The target is a DUF5069 domain-containing protein from Verrucomicrobiales.

Target sequence: MSVPATDLNQRPIPAFPPWLDLPPGYIVNDWIAWQKGKLVAARLRAHPEDVQIGIDWLESHRARLSGFDLDWLKMLQTRPVEEIAELIESPSPEAQQWRSGMPFKGEPFVTQAQMEAIRERAYAG

Starting nanobody (VHH) binder, numbered sequentially: EVQLVESGGGLVQTGGSLRLSCTASGSMDLIVFMGWYRQVPGTQYELVAGISVFLGTTYEDSVKGRFTISRDNAKNTLYLQMNSLKPEDTGMYYCAGLKLMRKLASWGQGTQVTVSS

In silico complex, binder last:
Amino acid sequence: MSVPATDLNQRPIPAFPPWLDLPPGYIVNDWIAWQKGKLVAARLRAHPEDVQIGIDWLESHRARLSGFDLDWLKMLQTRPVEEIAELIESPSPEAQQWRSGMPFKGEPFVTQAQMEAIRERAYAG
Amino acid sequence: EVQLVESGGGLVQTGGSLRLSCTASGSMDLIVFMGWYRQVPGTQYELVAGISVFLGTTYEDSVKGRFTISRDNAKNTLYLQMNSLKPEDTGMYYCAGLKLMRKLASWGQGTQVTVSS
Repeated sequence: MSVPATDLNQRPIPAFPPWLDLPPGYIVNDWIAWQKGKLVAARLRAHPEDVQIGIDWLESHRARLSGFDLDWLKMLQTRPVEEIAELIESPSPEAQQWRSGMPFKGEPFVTQAQMEAIRERAYAG
Repeated sequence: EVQLVESGGGLVQTGGSLRLSCTASGSMDLIVFMGWYRQVPGTQYELVAGISVFLGTTYEDSVKGRFTISRDNAKNTLYLQMNSLKPEDTGMYYCAGLKLMRKLASWGQGTQVTVSS
């Protein structure tokens, strides 16, 4: 597979591992979610009271909560905001799992402009 | 821009061990994969081992069970532990960082590994 790249020493372009081919749902999506997690973490540190927005969102959907949603609700109700922020901004596999269900959707956590900027960075390189 | 500096190569006897290090500096926020590549004389470059920012790993078949890649995110350092080295492992080893959309961010300068029989 051929990939355009700069090689200042005129070395062959390295072969990409197969999982870096970027169909939907692959590493690009995980990277975008990670960047969103950083923005959510920053908002929660600046406005710790906004943890309640996530709690309210989960409570308003209580009839449809999964076990994972209940794990989120417990975490929001019992953990310091700094611990929540550290988790959701982390690149770790545990953080990836938690971010997949985080109840901080859109404003005030991530604006449309911020989301557009994240996508632009992802594809511009 | 990202800069990569390799170290840890050298001369070792068959069955010996070496640990390669690759320290990255500069902006890392777009780097999603780092890998060790080698050029064995008479061949093209091949991916020996790689690790994503999310810690998924991949290994070339001939090194599985003998080599271990790891990453220390606090130090921005990639490691390759090479055990049970064979003369066939001799070559120039390069660290490379890859961005999203399969773009090369940087190559290191290379570090020589020589395995004597």

All structures and effects on binding are computed predictions, not measurements.

## Mutant 1: F33→Y

Binder F33, in CDR1, rests against target P17, W19 and L20. The substitution is predicted to be neutral, and the starting design remains the parent sequence. Tyrosine touches the same residues, suggesting that its hydroxyl adds little on this nonpolar patch.

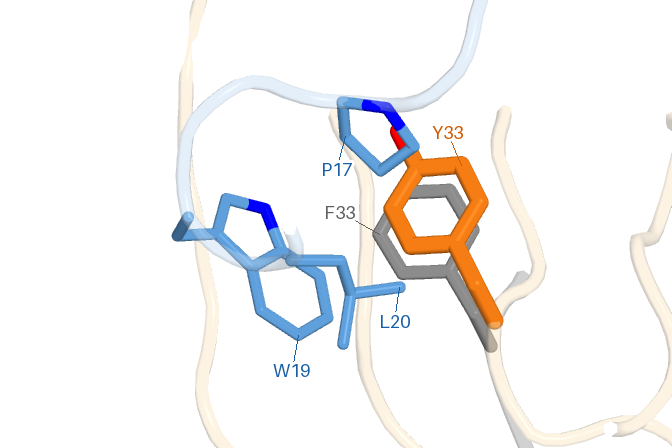
F33→Y, with the old side chain in gray, the new one in orange, and target P17, W19 and L20 in blue. Only one of the repeated predictions is pictured each time, with dashes for its possible hydrogen bonds; the text goes by what most predictions agree on, which may be fewer bonds.

## Mutant 2: V53→P

In CDR2, V53 contacts target W34. Predicted affinity is much lower with proline, and the mutant is discarded. No reliable binding pose emerges, possibly because proline restricts the loop backbone and removes an amide hydrogen.

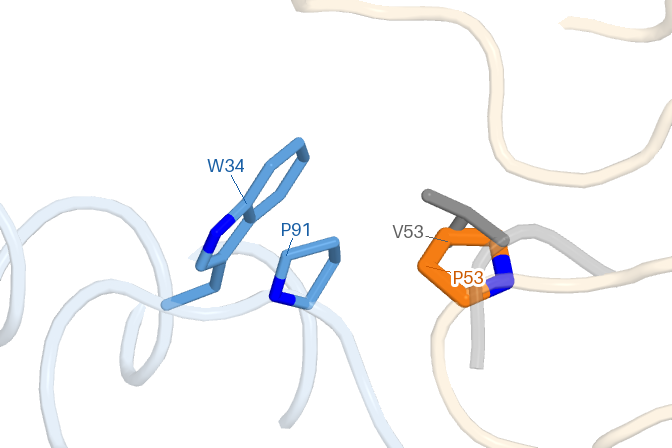
V53→P beside target W34 and P91.

## Mutant 3: D29→W, K99→R

CDR1 residue D29 forms a backbone hydrogen bond to target W31 and a salt bridge with target R121, while CDR3 residue K99 grazes target G125. The pair underperforms in silico and is not kept. Its new contacts are uncertain. Loss of the salt bridge is a plausible cause, although neither substitution is tested alone.

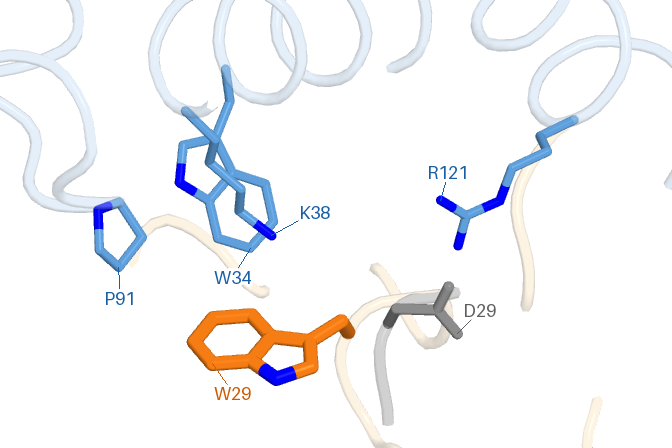
D29→W with target W34, K38, P91 and R121.

## Mutant 4: F54→V

The ring of F54, in CDR2, sits among target D30, W31, W34, P91 and Q96. Valine is predicted to be strongly deleterious, so F54 stays. The mutant cannot be placed with confidence, but a short, branched side chain probably leaves much of this pocket empty.

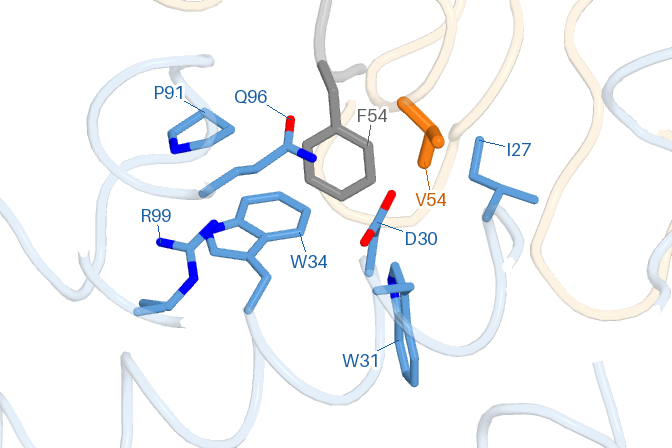
F54→V, overlaid on the parent pose, among target D30, W31, W34, P91 and Q96.

## Mutant 5: F54→L

Leucine replaces the same binder ring in the pocket around target W31 and W34. The modelled interface deteriorates sharply, and the parent sequence is retained. Again there is no dependable pose. Leucine is larger than valine and also nonpolar, so hydrophobicity alone seems insufficient here, and the flat aromatic shape may matter.

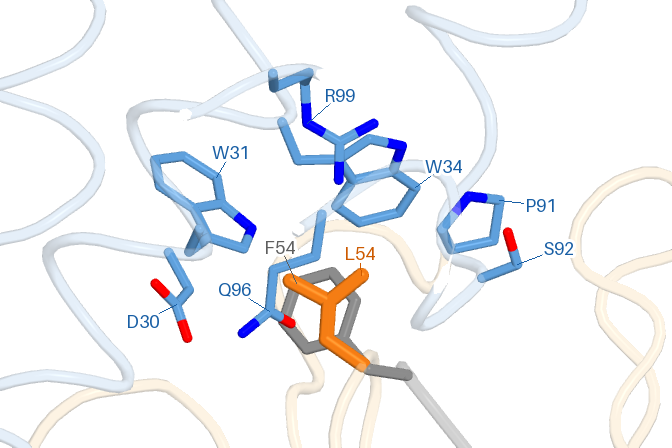
F54→L among target D30, W31, W34, P91 and Q96.

## Mutant 6: L98→F, L100→Y, K103→N

Within CDR3, L98 touches target F16 and L20, L100 lies against target I27, V28, W31 and A122, and K103 meets target G125. This mutant greatly underperforms in silico and is dropped. Its binding geometry is unresolved. Aromatic rings may crowd sites that fit leucine, but the individual effects cannot be separated.

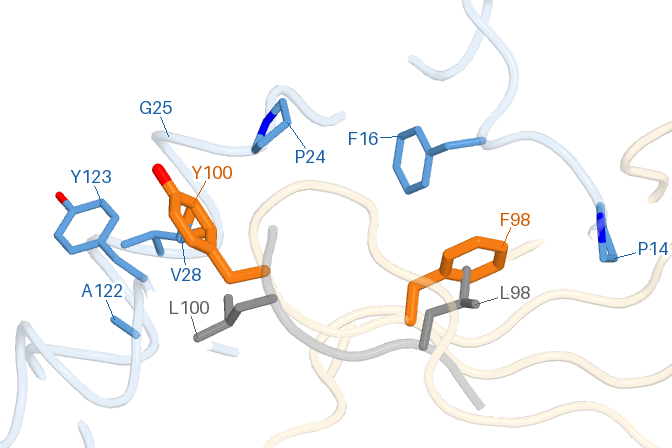
L100→Y and L98→F with target P14, F16, V28, A122 and Y123.

## Mutant 7: D29→F, T58→R, R102→T

Binder D29 bonds with target W31 and R121, T58 in CDR2 contacts target P17 and W19, and R102 in CDR3 leans on target F16. Predicted affinity is far lower, and none of the substitutions is adopted. No trustworthy pose is obtained. Removing the acid near target R121 or adding a charge beside a nonpolar patch could each contribute.

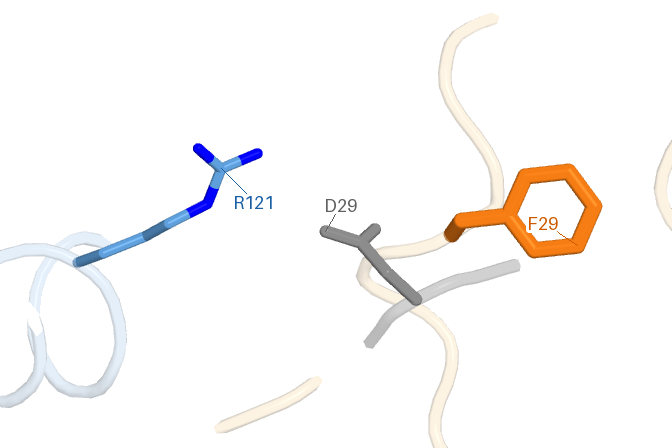
D29→F near target R121.

## Mutant 8: F54→H, L98→F

Binder F54 occupies the pocket at target W31 and W34, and binder L98 adjoins target F16 and L20. Together the substitutions are predicted to be highly deleterious, leaving the parent sequence unchanged. New contacts cannot be assigned reliably. Histidine may be too small and polar for the pocket, although L98→F, shared with mutant 6, could also be responsible.

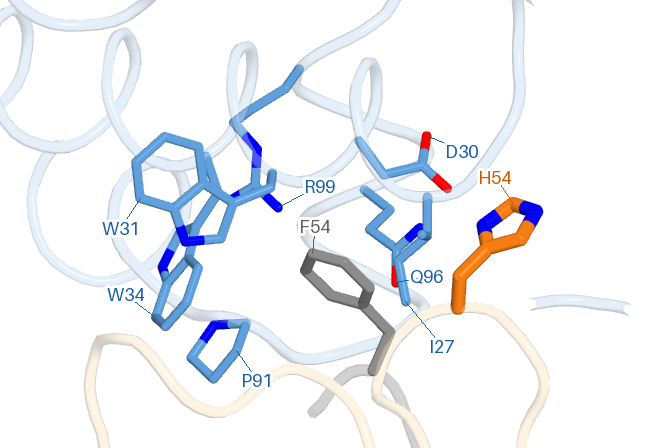
F54→H, overlaid on the parent pose, among target D30, W31, W34, P91 and Q96.

## Mutant 9: T58→F, M101→I, R102→L

Binder T58 lies on target P17 and W19, while in CDR3 M101 contacts target Y123 and R102 contacts target F16. The modelled interface deteriorates, and the mutant is set aside. F58 gains no new partners, I101 touches target G125 instead of Y123, and L102 makes no persistent contact. Losing Y123 may be part of the cost, though that change is not isolated.

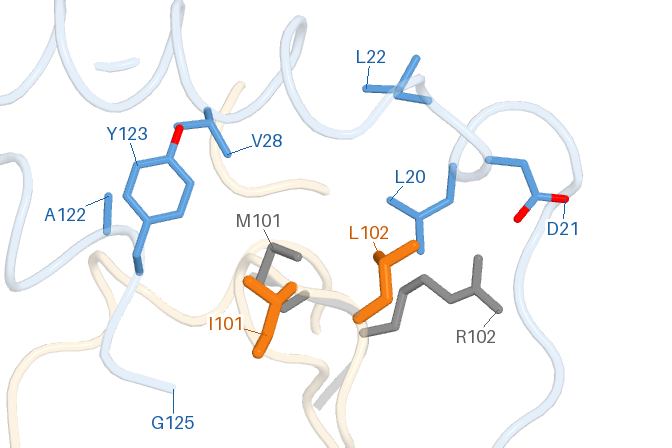
M101→I and R102→L with target L20, V28, A122, Y123 and G125.

## Mutant 10: L104→T

CDR3 residue L104 has no stable contact with the target in the parent sequence. With threonine, predicted affinity is lower, so leucine is kept. The mutant's pose is uncertain, and the contacts do not explain the result. An effect on the shape of CDR3 is possible.

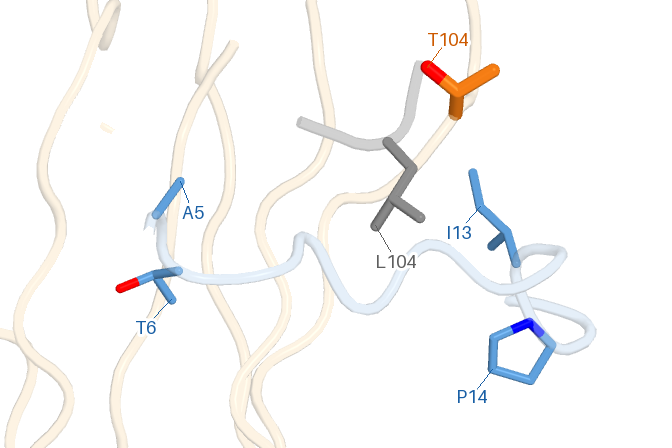
L104→T with target A5, T6, I13 and P14.

## Mutant 11: K99→R, R102→G

In CDR3, K99 only brushes target G125, and R102 rests on target F16. The mutant outperforms in silico and becomes the parent sequence. R99 and G102 both make only marginal contact with target G125. Elsewhere, binder L55 reaches target P91, while framework Y94 and G108 lose their contacts with target R11. The local contacts offer no clear explanation. Glycine may let the loop relax, but neither substitution can be credited alone.

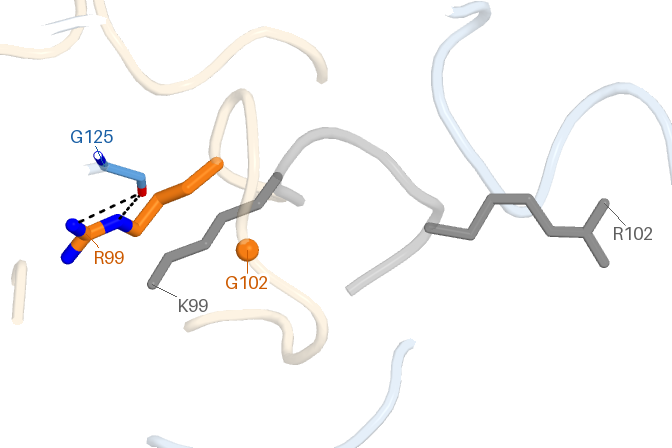
R102→G and K99→R near target G125, with the previous binder overlaid on the new pose.

## Mutant 12: D29→Y, V53→D

Binder D29 now forms salt bridges with target K38 and R121, hydrogen-bonds to target W31 and, like binder V53, touches target W34. The pair is predicted to be strongly deleterious and is not carried forward.

The binder shifts. Y29 lies against target R121 and hydrogen-bonds with it and with the backbone of target A117, while D53 stays on W34. Some contacts form elsewhere, but binder L30, V32 and F54 lose target W31, I27 and P91, respectively. The lost salt bridges and a carboxylate pressed against tryptophan are both likely penalties.

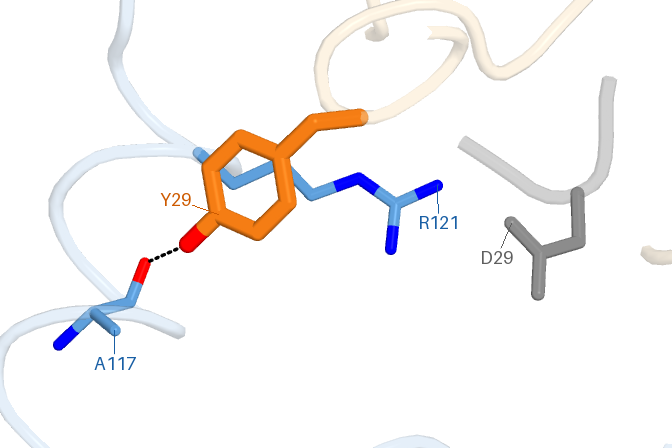
D29→Y with target A117 and R121, with the previous binder overlaid on the new pose.

## Mutant 13: L30→F

L30, in CDR1, sits against target W31. Phenylalanine lowers predicted affinity, and the parent sequence stands. F30 keeps W31 and also touches target R121, while binder L98 and R99 gain contact with target P14 and G125. However, binder D29 loses its salt bridge to R121, and binder L100 leaves target I27. The larger ring may disturb interactions worth more than those it adds.

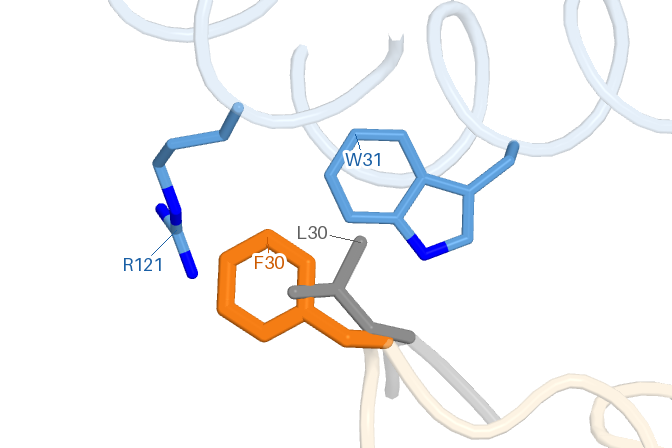
L30→F beside target W31 and R121.

## Mutant 14: S52→A

In the current parent sequence, CDR2 residue S52 makes no lasting contact with the target. Alanine is predicted to be beneficial and is carried forward. A52 touches target W19, binder V53 reaches target P91, and binder F54 gains a backbone-to-backbone hydrogen bond with P91. Binder L55 moves from P91 to W19, and binder D29 loses contact with target W34. Removing the hydroxyl probably lets CDR2 settle more closely on this nonpolar surface.

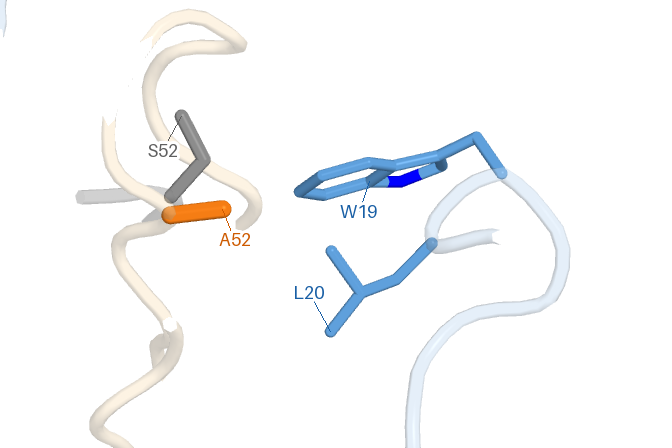
S52→A beside target W19 and L20.

## Mutant 15: D29→E, F54→Y, L55→D

Binder D29 bonds with target W31 and K38. In CDR2, F54 fills its pocket and hydrogen-bonds with target P91, and L55 touches target W19. The mutant underperforms by a wide margin in silico and is discarded. It yields no convincing pose. A longer acid at 29, a hydroxyl in the pocket and a charge against W19 could each be unfavorable.

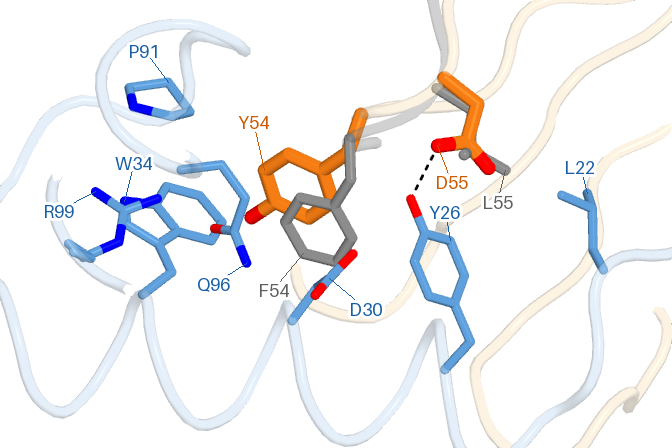
F54→Y and L55→D with target L22, D30, W34, P91 and Q96.

## Mutant 16: F33→L, M101→L, A105→P

CDR1 residue F33 now contacts target F16, P17 and L20. In CDR3, M101 touches target Y123, and A105 has no consistent partner. The modelled interface improves, and all three substitutions are kept.

L33 retains F16 and L20, L101 adds target V28 to Y123, and P105 lies against target P14 and F16. Binder D29 regains target W34 as binder N73 loses it. The added nonpolar contact, perhaps with stiffening of CDR3 by proline, may explain the gain, although each substitution's share is unknown.

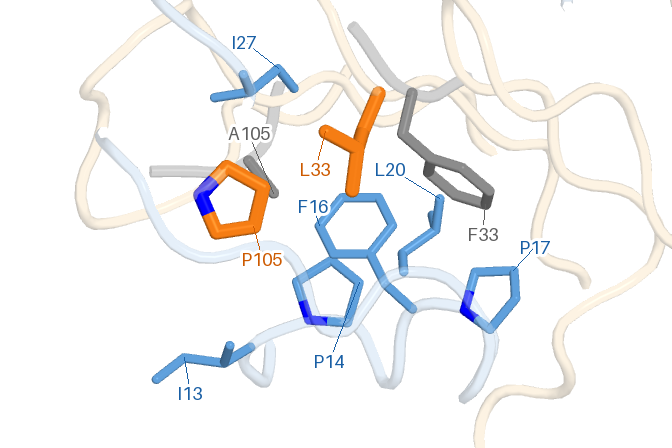
F33→L and A105→P with target P14, F16, P17 and L20.

## Final design and target preferences

Mutant 16 is the best design overall, carrying F33→L, S52→A, K99→R, M101→L, R102→G and A105→P. It far outperforms the starting design in silico, and its interface is predicted with moderate confidence.

Final sequence: EVQLVESGGGLVQTGGSLRLSCTASGSMDLIVLMGWYRQVPGTQYELVAGIAVFLGTTYEDSVKGRFTISRDNAKNTLYLQMNSLKPEDTGMYYCAGLRLLGKLPSWGQGTQVTVSS

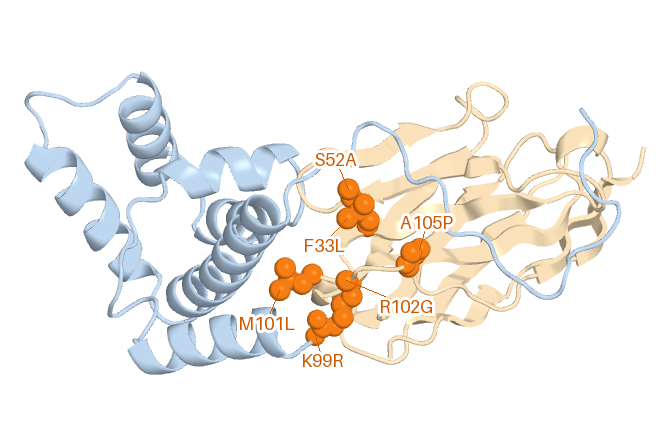
The final complex, with the target in pale blue, the binder in pale orange and side chains that differ from the start as orange spheres.

The predictions favor a largely nonpolar binder surface anchored by phenylalanine at position 54, in the pocket formed by target I27, D30, W31, W34, P91 and Q96. They also appear to favor aspartate at 29, paired with target K38 and R121, although it is replaced only alongside other substitutions. Leucine suits binder position 30 against target W31, and leucines at 100 and 101 cover the target surface around V28, A122 and Y123.

Along the target loop from R11 to L22, alanine is preferred to serine at binder position 52, while L33 and P105 are supported only as part of a combination. Binder L55, T58 and L98, with framework residues including Y37 and W107, complete this face.

Single substitutions argue against valine or leucine at 54, proline at 53, phenylalanine at 30 and threonine at 104. Less directly, the predictions for combined substitutions disfavor aromatic residues at 29, 98 and 100, and charges at 53, 55 and 58, where the binder meets the target's tryptophans.